Biochemist: The surface this binder covers on dihydrofolate reductase from Gammaproteobacteria is made of helices and their neighbouring loops. The binder is a helical minibinder of 94 residues.

Target: MRIAMIAAMANNRVIGKNNQMPWHLPADLKHFKKVTLGKPVIMGRKTYQSIGKALPGRRNIVISRQSGALSTDADWVQSIEQAFALVKHEDEVMVIGGAEIYRQVLPLADTLYITDIDLSVEGDAFFPDYSKAANWLEVASESHPPDPQNPHSYHFRTLNRE

Starting design: MKEKKKKDLEKFIKEVFREFAIEIQEFMSLVYEVRKNGGNEKDFEKVEEALERLIKRMYIYMVEKDYSEGEVHEFYEIFLEIFRKRFRKFLFRN

The two are predicted to dock like this:
Amino acid sequence: MRIAMIAAMANNRVIGKNNQMPWHLPADLKHFKKVTLGKPVIMGRKTYQSIGKALPGRRNIVISRQSGALSTDADWVQSIEQAFALVKHEDEVMVIGGAEIYRQVLPLADTLYITDIDLSVEGDAFFPDYSKAANWLEVASESHPPDPQNPHSYHFRTLNRE
Amino acid sequence: MKEKKKKDLEKFIKEVFREFAIEIQEFMSLVYEVRKNGGNEKDFEKVEEALERLIKRMYIYMVEKDYSEGEVHEFYEIFLEIFRKRFRKFLFRN
């Protein structure tokens, strides 16, 4: 089983403010769908609440210490270990946030799908400093300038753990 | 051609509003309570955050349902115009 993390981040690894992404970048949402579609997605409760509904075409697993399922559109578990147990037979599983879940999974992650957004913005949630956790080989990179629908430059990067 | 595109756009907007009817109602209740109680700066920040959260959830939904970038943009423009008109009425009546 390959454990992957997918995240979009502004400068200084900002991934959120007040449980929301502090940018508008529809190209990143399309990229996120393309990379994750057909694969299990694992997230924390706050990330599920930010999305509002289960993501279609993917098994949604939500980690929450609170007992009982909040909805029937996702599988609710109490730990990362329980989440991985549900999907141990899958080829690749996608961890989609938030910051605490990323921090706990990073030591186990095989692949990072990173969107680097050329934007400086204040945030209260951060992607962990992955460069200090392991050596990463960039195996794909795709850079895009701003356009009328996407007001910032953005870079899709795929990093594999060496 | 133009009338079919306009009719399809109206159907799409109705579908999104129907999907988020409960969340829209909850947001409007928040706006009403803030106005009724003479909101302070923190109350207005809560309204702004709730609106941004609602808009972002709608946006994710539309991308996930394969609406084109043009359709999503047009929804955003129409939705914000409707909400600005209603929001202006509630915020500037003093």

How do they meet?

Structural biologist: Mainly through the binder's second helix, which runs from target M21 past L29 and I51 to K33 and R58. The first helix reaches target K53, and the third reaches K30 and Q149. Every structure and binding outcome here is computed, and none is measured.

Biochemist: The first variant is K56L+R88D. Binder K56, in the second helix, hydrogen-bonds to the backbone of target M21, while R88, in the third, has no lasting contact. Is this bad news for binding?

Structural biologist: No, the prediction is good news, and this becomes the working design. L56 only grazes target M21 and S50, and D88 stays clear. Binder R57 gains contacts with target S50 and I51, while the first helix stops packing on target K53. Leucine may let the second helix settle better, but neither substitution is tested alone.

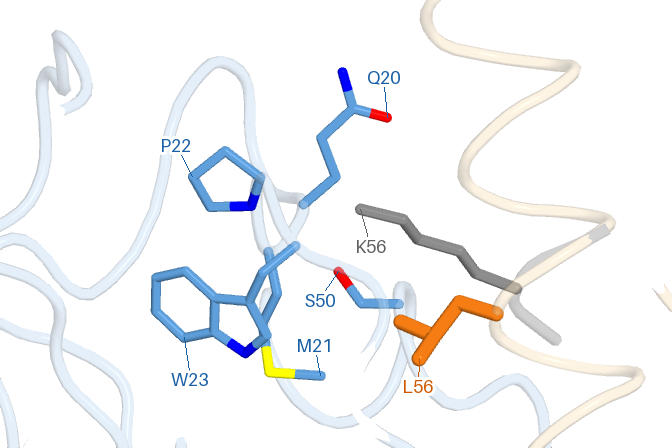
K56L beside target Q20, M21 and S50, with the old side chain gray, the new one orange and target residues blue. In every panel, a dashed line is a polar contact in that particular model; some don't hold up in repeat predictions, and the text doesn't count them.

Biochemist: In E49A+R57K, both in the second helix, binder E49 brushes target N18, N19 and Q20. R57 hydrogen-bonds to the backbone of target Q49 and S50 and lies against I51 and G52. Would binding be worse or better?

Structural biologist: Worse, in the prediction. A49 still brushes target Q20, and K57 rests on target S50 and G52 without the hydrogen bonds. Lysine keeps the charge but lacks arginine's broad array of hydrogen-bond donors, which is the likelier cause.

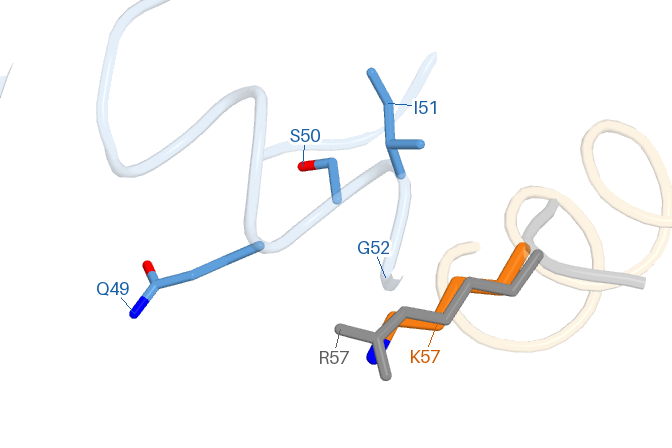
R57K with target Q49, S50, I51 and G52.

Biochemist: Binder E52, in the same helix, packs against target Q20 and hydrogen-bonds to it. Suppose E52G is present. Is this a poorer binder?

Structural biologist: No, a better one is predicted, so E52G joins the working design. G52 bonds to target Q20 through its backbone, while binder E49 and R53 come to rest on target N19 and S50. Removing the side chain probably lets the helix approach more closely.

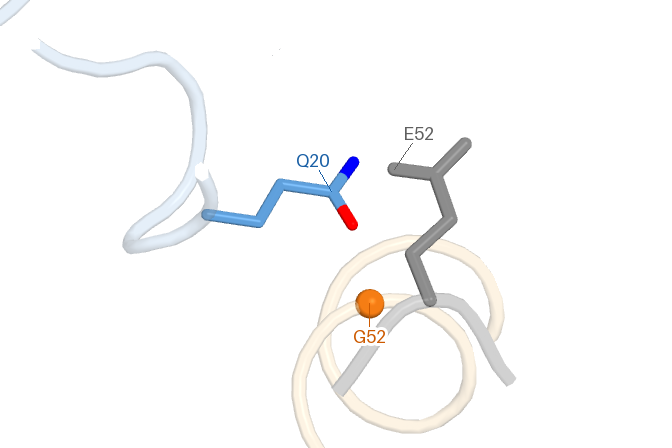
E52G next to target Q20.

Biochemist: Take E45L+L56G+E64W, along the second helix. Binder E45 skims target N18, L56 lies on target S50, and E64 packs against target K33 and P56 and forms a salt bridge with R58. Is affinity left intact?

Structural biologist: No, predicted affinity drops steeply, and the binder has no reliable placement. Tryptophan cannot keep the salt bridge, and glycine removes packing and can loosen a helix, but the blame cannot be divided.

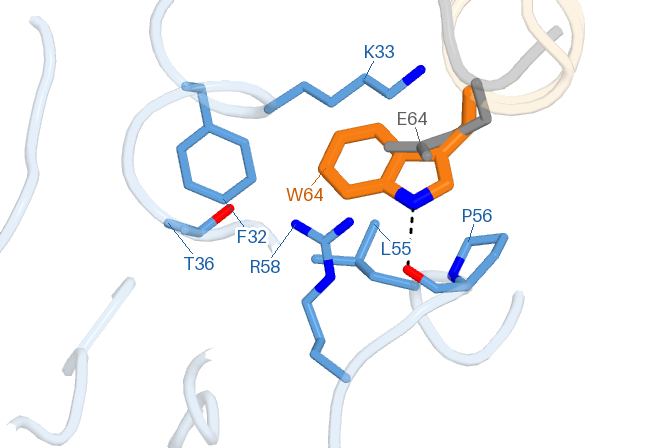
E64W among target K33, L55, P56 and R58.

Biochemist: What is the net effect of R57E+E69Y+H73Y? Binder R57 holds the backbone of target Q49 and S50. In the third helix, E69 lies on target P26, A27 and K30, hydrogen-bonds to N150 and sits near the like-charged D147. Binder H73 bonds to target H24 and the P148 backbone and touches Q149.

Structural biologist: A large predicted net loss, with no trustworthy arrangement of the complex. The charge reversal and the bulky tyrosines are all plausible causes.

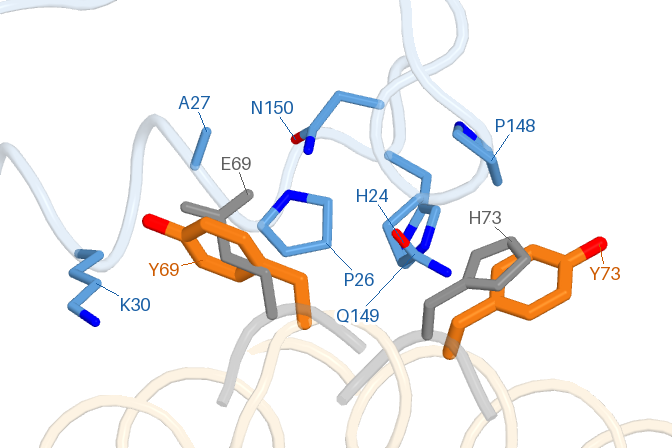
E69Y+H73Y near target H24, P26, K30 and Q149.

Biochemist: What consequence does R57E have alone, at that contact with the target's Q49 and S50 backbone?

Structural biologist: Predicted binding becomes far weaker, and again the model cannot place the binder with confidence. Glutamate cannot donate hydrogen bonds to backbone carbonyls and would likely repel them. This substitution suffices to explain the previous loss, leaving the tyrosines unjudged.

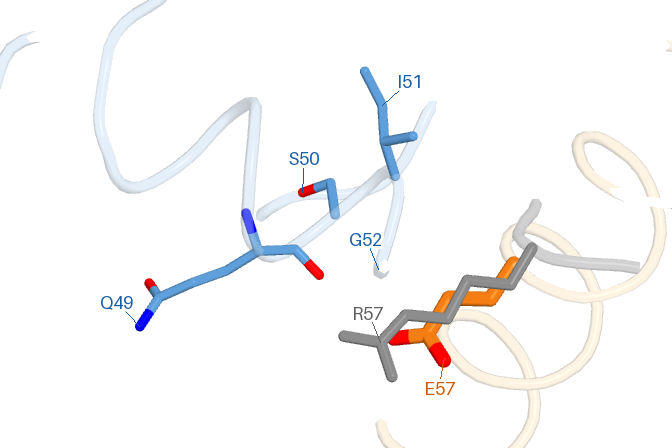
R57E facing target Q49, S50, I51 and G52.

Biochemist: Binder V63, in the second helix, nestles against target L29, K30 and K33, with a backbone hydrogen bond to K33. Y76, in the third, leans on target H24. Is V63L+Y76W bad news?

Structural biologist: Yes, very bad news in the prediction. Both new residues keep the same partners, although binder E69 moves away from target N150 and D147. Larger side chains may fit less snugly, but the contacts do not explain so large a drop.

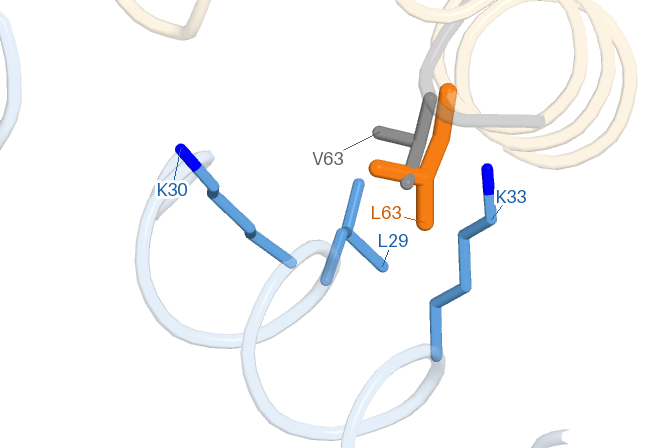
V63L against target L29, K30 and K33.

Biochemist: Binder K4, in the first helix, makes no persistent contact with the target. Would K4E make binding worse or better?

Structural biologist: Neither, by the prediction, so the working design keeps K4. E4 is also away from the interface, which probably explains the tolerance. Binder G52 loses its bond to target Q20 at no evident cost.

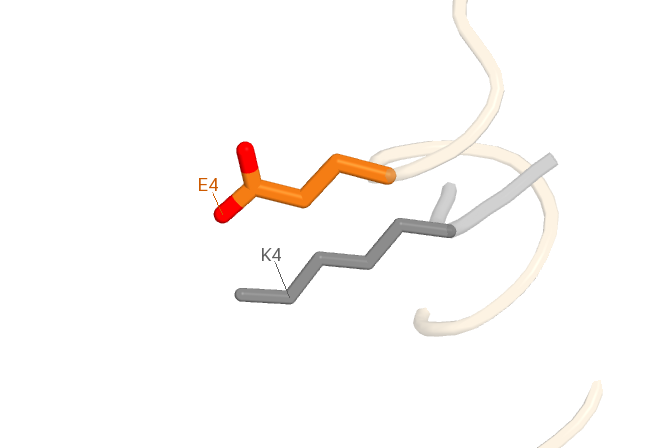
K4E, with no target residue near enough to be drawn.

Biochemist: Suppose V63Q replaces the valine lying against target L29, K30 and K33. Is the binder poorer?

Structural biologist: Yes, it is predicted to be far poorer. Q63 keeps those neighbours and the backbone bond, so the contacts alone give no reason. I infer that a long, polar side chain sits badly against leucine and the greasy stems of lysines.

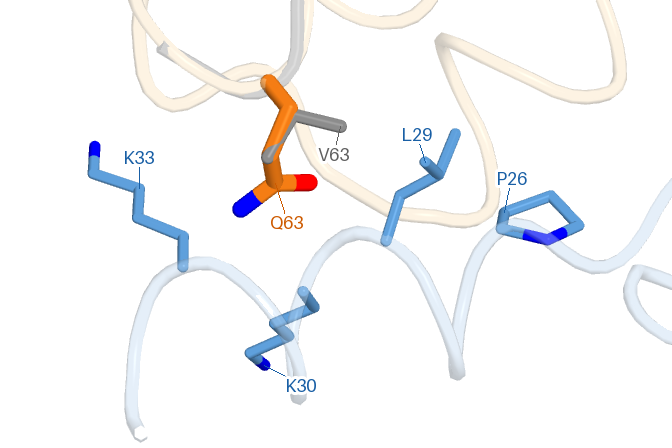
V63Q with target P26, L29, K30 and K33.

Biochemist: V63W+E64K changes that valine and the binder glutamate paired with target R58. Does affinity stay intact?

Structural biologist: No, computed affinity falls sharply, and no dependable binding position emerges. Tryptophan may crowd the valine's site, and lysine would put positive charge near target K33 and R58. Either could be enough.

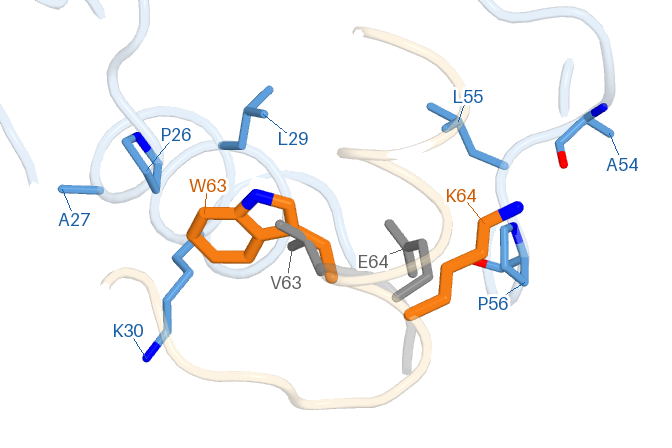
V63W+E64K laid onto the earlier design's pose, near target L29, K30, L55 and P56.

Biochemist: In the second helix, binder E48 grazes target N18 and Q20, I60 rests on target I51, and E64 pairs with target R58. What is the net effect of E48D+I60P+E64H?

Structural biologist: A heavy predicted loss, with the binder's placement left uncertain. Proline probably disrupts the main binding helix, and histidine cannot supply the salt bridge's negative charge. The individual effects are unresolved.

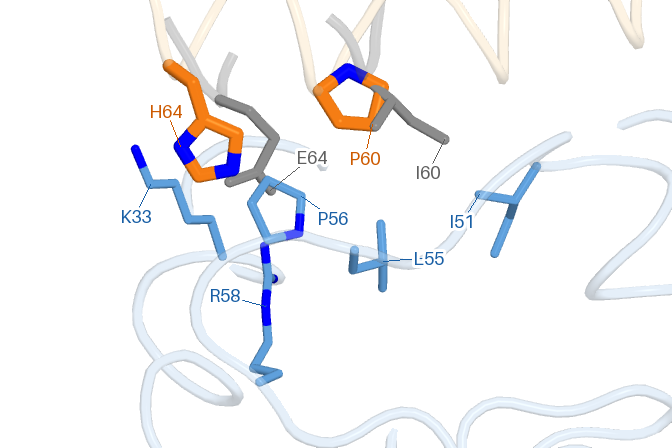
I60P+E64H laid onto the earlier design's pose, near target K33, I51, P56 and R58.

Biochemist: What follows from Y59F+D66E+Y76F? Binder Y59, in the second helix, hydrogen-bonds to target H24 and packs against H24 and L29. D66, in the following loop, forms a salt bridge with target K33, and Y76 touches target H24.

Structural biologist: Much weaker predicted binding. F59 lies on target H24, P26 and L29 without the hydrogen bond, E66 keeps the salt bridge, and F76 loses steady contact. Binder V63 and L-shaped contacts aside, the third helix appears to shift: binder H73 loses its bond to target H24, and E69 joins V63 in slipping off target K30. No single substitution can be blamed.

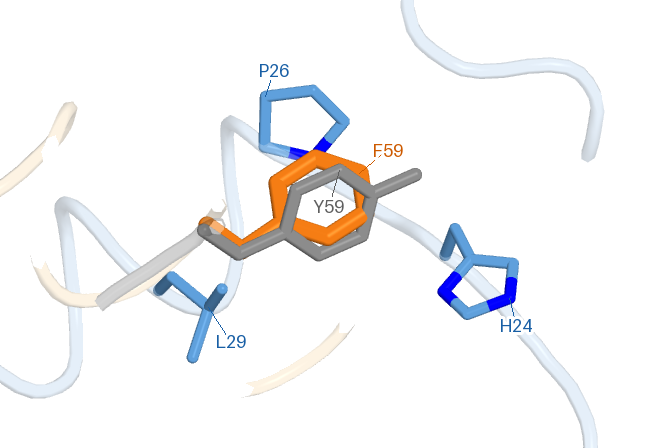
Y59F beside target H24, P26 and L29.

Biochemist: V63A+E64M+D66R alters the binder's valine against target L29 and its acids paired with target R58 and K33. Is that bad news?

Structural biologist: Yes, the predicted loss is severe, and the model finds no convincing complex. Alanine offers less packing, methionine has no charge, and arginine would face a lysine. All could contribute.

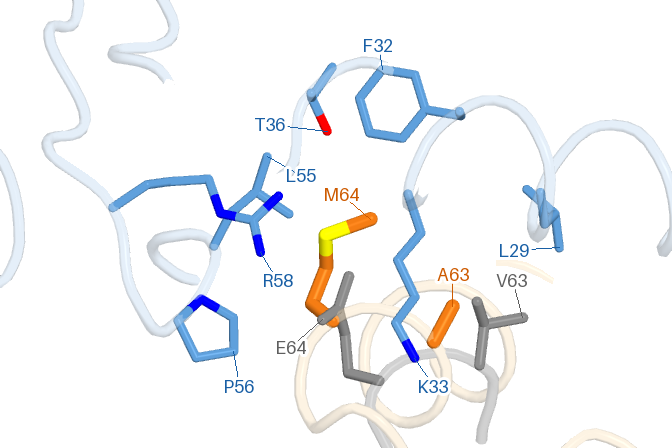
V63A+E64M among target L29, K33, P56 and R58.

Biochemist: Binder E69 lies across target P26, A27 and K30, bonded to N150 and close to D147. Would E69L make binding worse or better?

Structural biologist: Better, the prediction says, and it enters the working design. L69 keeps the packing, binder L56 settles on target M21 and L29, and binder Y59 on target P26. The bond to target N150 goes, as do the hydrogen bonds from binder Y59 and H73. Matching a largely nonpolar patch and removing an acid near target D147 apparently outweigh them.

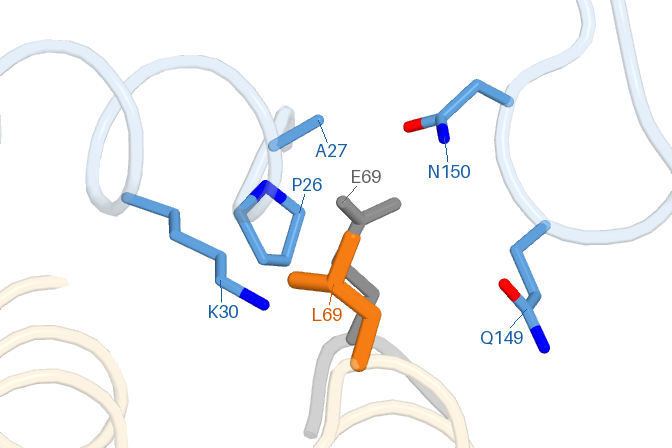
E69L with target P26, A27, K30 and N150.

Biochemist: Suppose V63T is present, where the binder's valine meets target L29, K30 and K33. Is this a poorer binder?

Structural biologist: Yes, a much poorer one in the prediction. T63 touches target L29 and K33, with a backbone bond to the latter, but no longer packs on K30. Threonine is nearly valine's shape, with a hydroxyl replacing a methyl, so the site probably needs nonpolar character as well as fit.

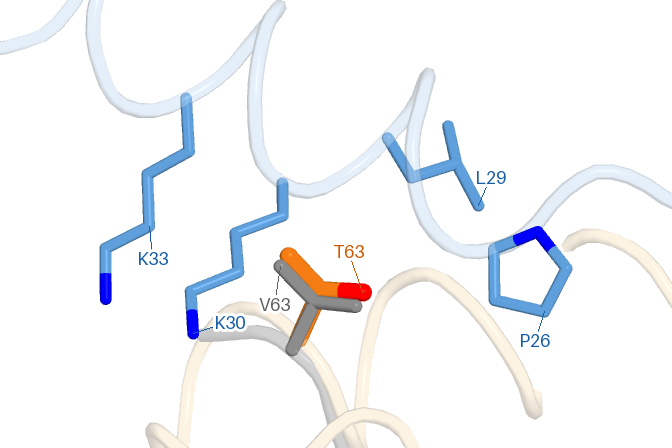
V63T near target P26, L29, K30 and K33.

Biochemist: Binder E48 now bonds through its backbone to target Q20, E49 hydrogen-bonds to target N19, and Y59 lies on target H24, P26 and L29. Does E48D+E49A+Y59S leave affinity intact?

Structural biologist: Predicted affinity actually increases, and the working design takes all three. D48 and A49 only skim target Q20, with A49 also near N18, and S59 hardly reaches target H24 and L29. The thinner contacts do not explain the gain, and no substitution can claim it alone. E49A's presence here does strengthen the case against R57K earlier.

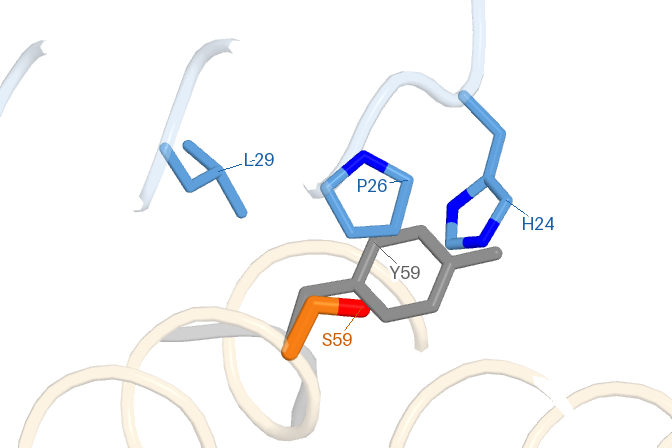
Y59S near target H24, P26 and L29.

Biochemist: Binder G52 and R53 lightly touch target Q20, R53 also brushes target Q49 and S50, and R57 bonds to their backbone. What is the net effect of G52L+R53T+R57L?

Structural biologist: A large net loss is predicted. L52 grazes target M21, T53 hydrogen-bonds to target Q20, and L57 keeps only the packing on target I51. Losing arginine's backbone bonds fits the other results at this position, though the accompanying substitutions may add to the damage.

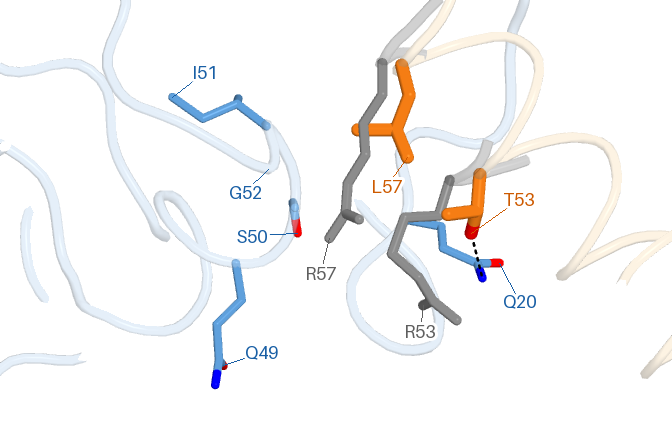
R53T+R57L with target Q20, Q49, S50 and I51.

Biochemist: Binder E45, in the second helix, now has no stable contact with the target. What consequence does E45I have?

Structural biologist: Essentially none for predicted binding, so it is not kept. I45 packs against target N18 and binder D48 gains a hydrogen bond to target Q20, but these peripheral contacts seem to add little.

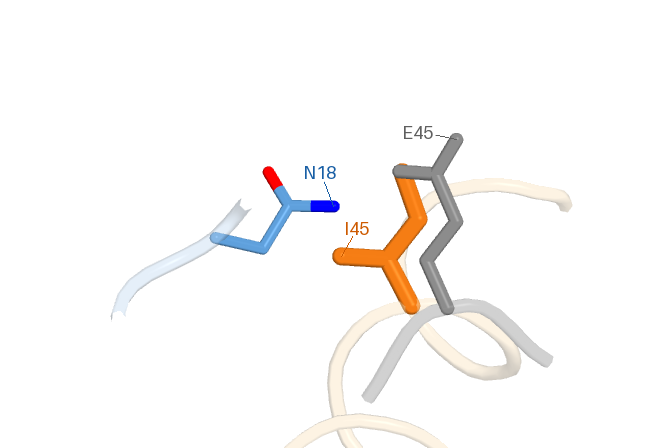
E45I beside target N18.

Biochemist: Which design is best overall?

Structural biologist: The one carrying E48D+E49A+E52G+K56L+Y59S+E69L+R88D. It is predicted to bind far better than the starting design, with a confidently modelled interface.

Final design: MKEKKKKDLEKFIKEVFREFAIEIQEFMSLVYEVRKNGGNEKDFEKVDAALGRLILRMSIYMVEKDYSLGEVHEFYEIFLEIFRKRFDKFLFRN

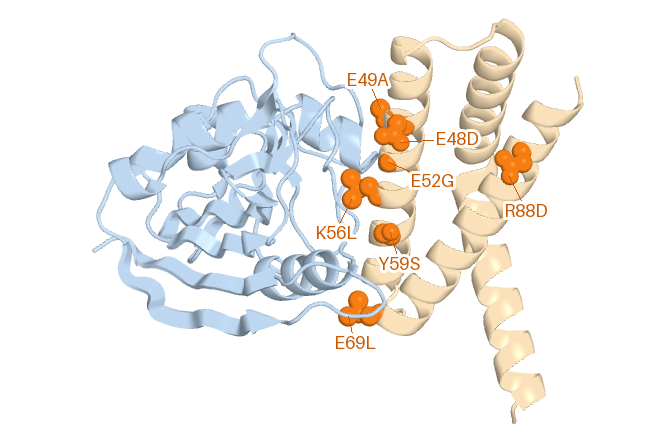
The whole final complex, with the target pale blue, the binder pale orange and side chains that differ from the start as orange spheres.

Biochemist: So what does this target want from a binder?

Structural biologist: The predictions favor arginine at binder position 57, bonding to the backbone of target Q49 and S50, and a compact, nonpolar valine at 63, against target L29, K30 and K33. They favor leucine at 69 on target P26, A27 and K30, and glycine at 52 near target Q20. Binder L56 and I60 add nonpolar packing on target M21, L29 and I51, and acidic E64 and D66 pair with target R58 and K33, although none of these is tested alone. Binder position 59 needs no aromatic ring.

The predictions argue against replacing binder R57, even with lysine, against polar residues at 63, and against an acid at 69. With less certainty, they also discourage resizing V63, removing the acids at 64 and 66, or putting proline in the second helix.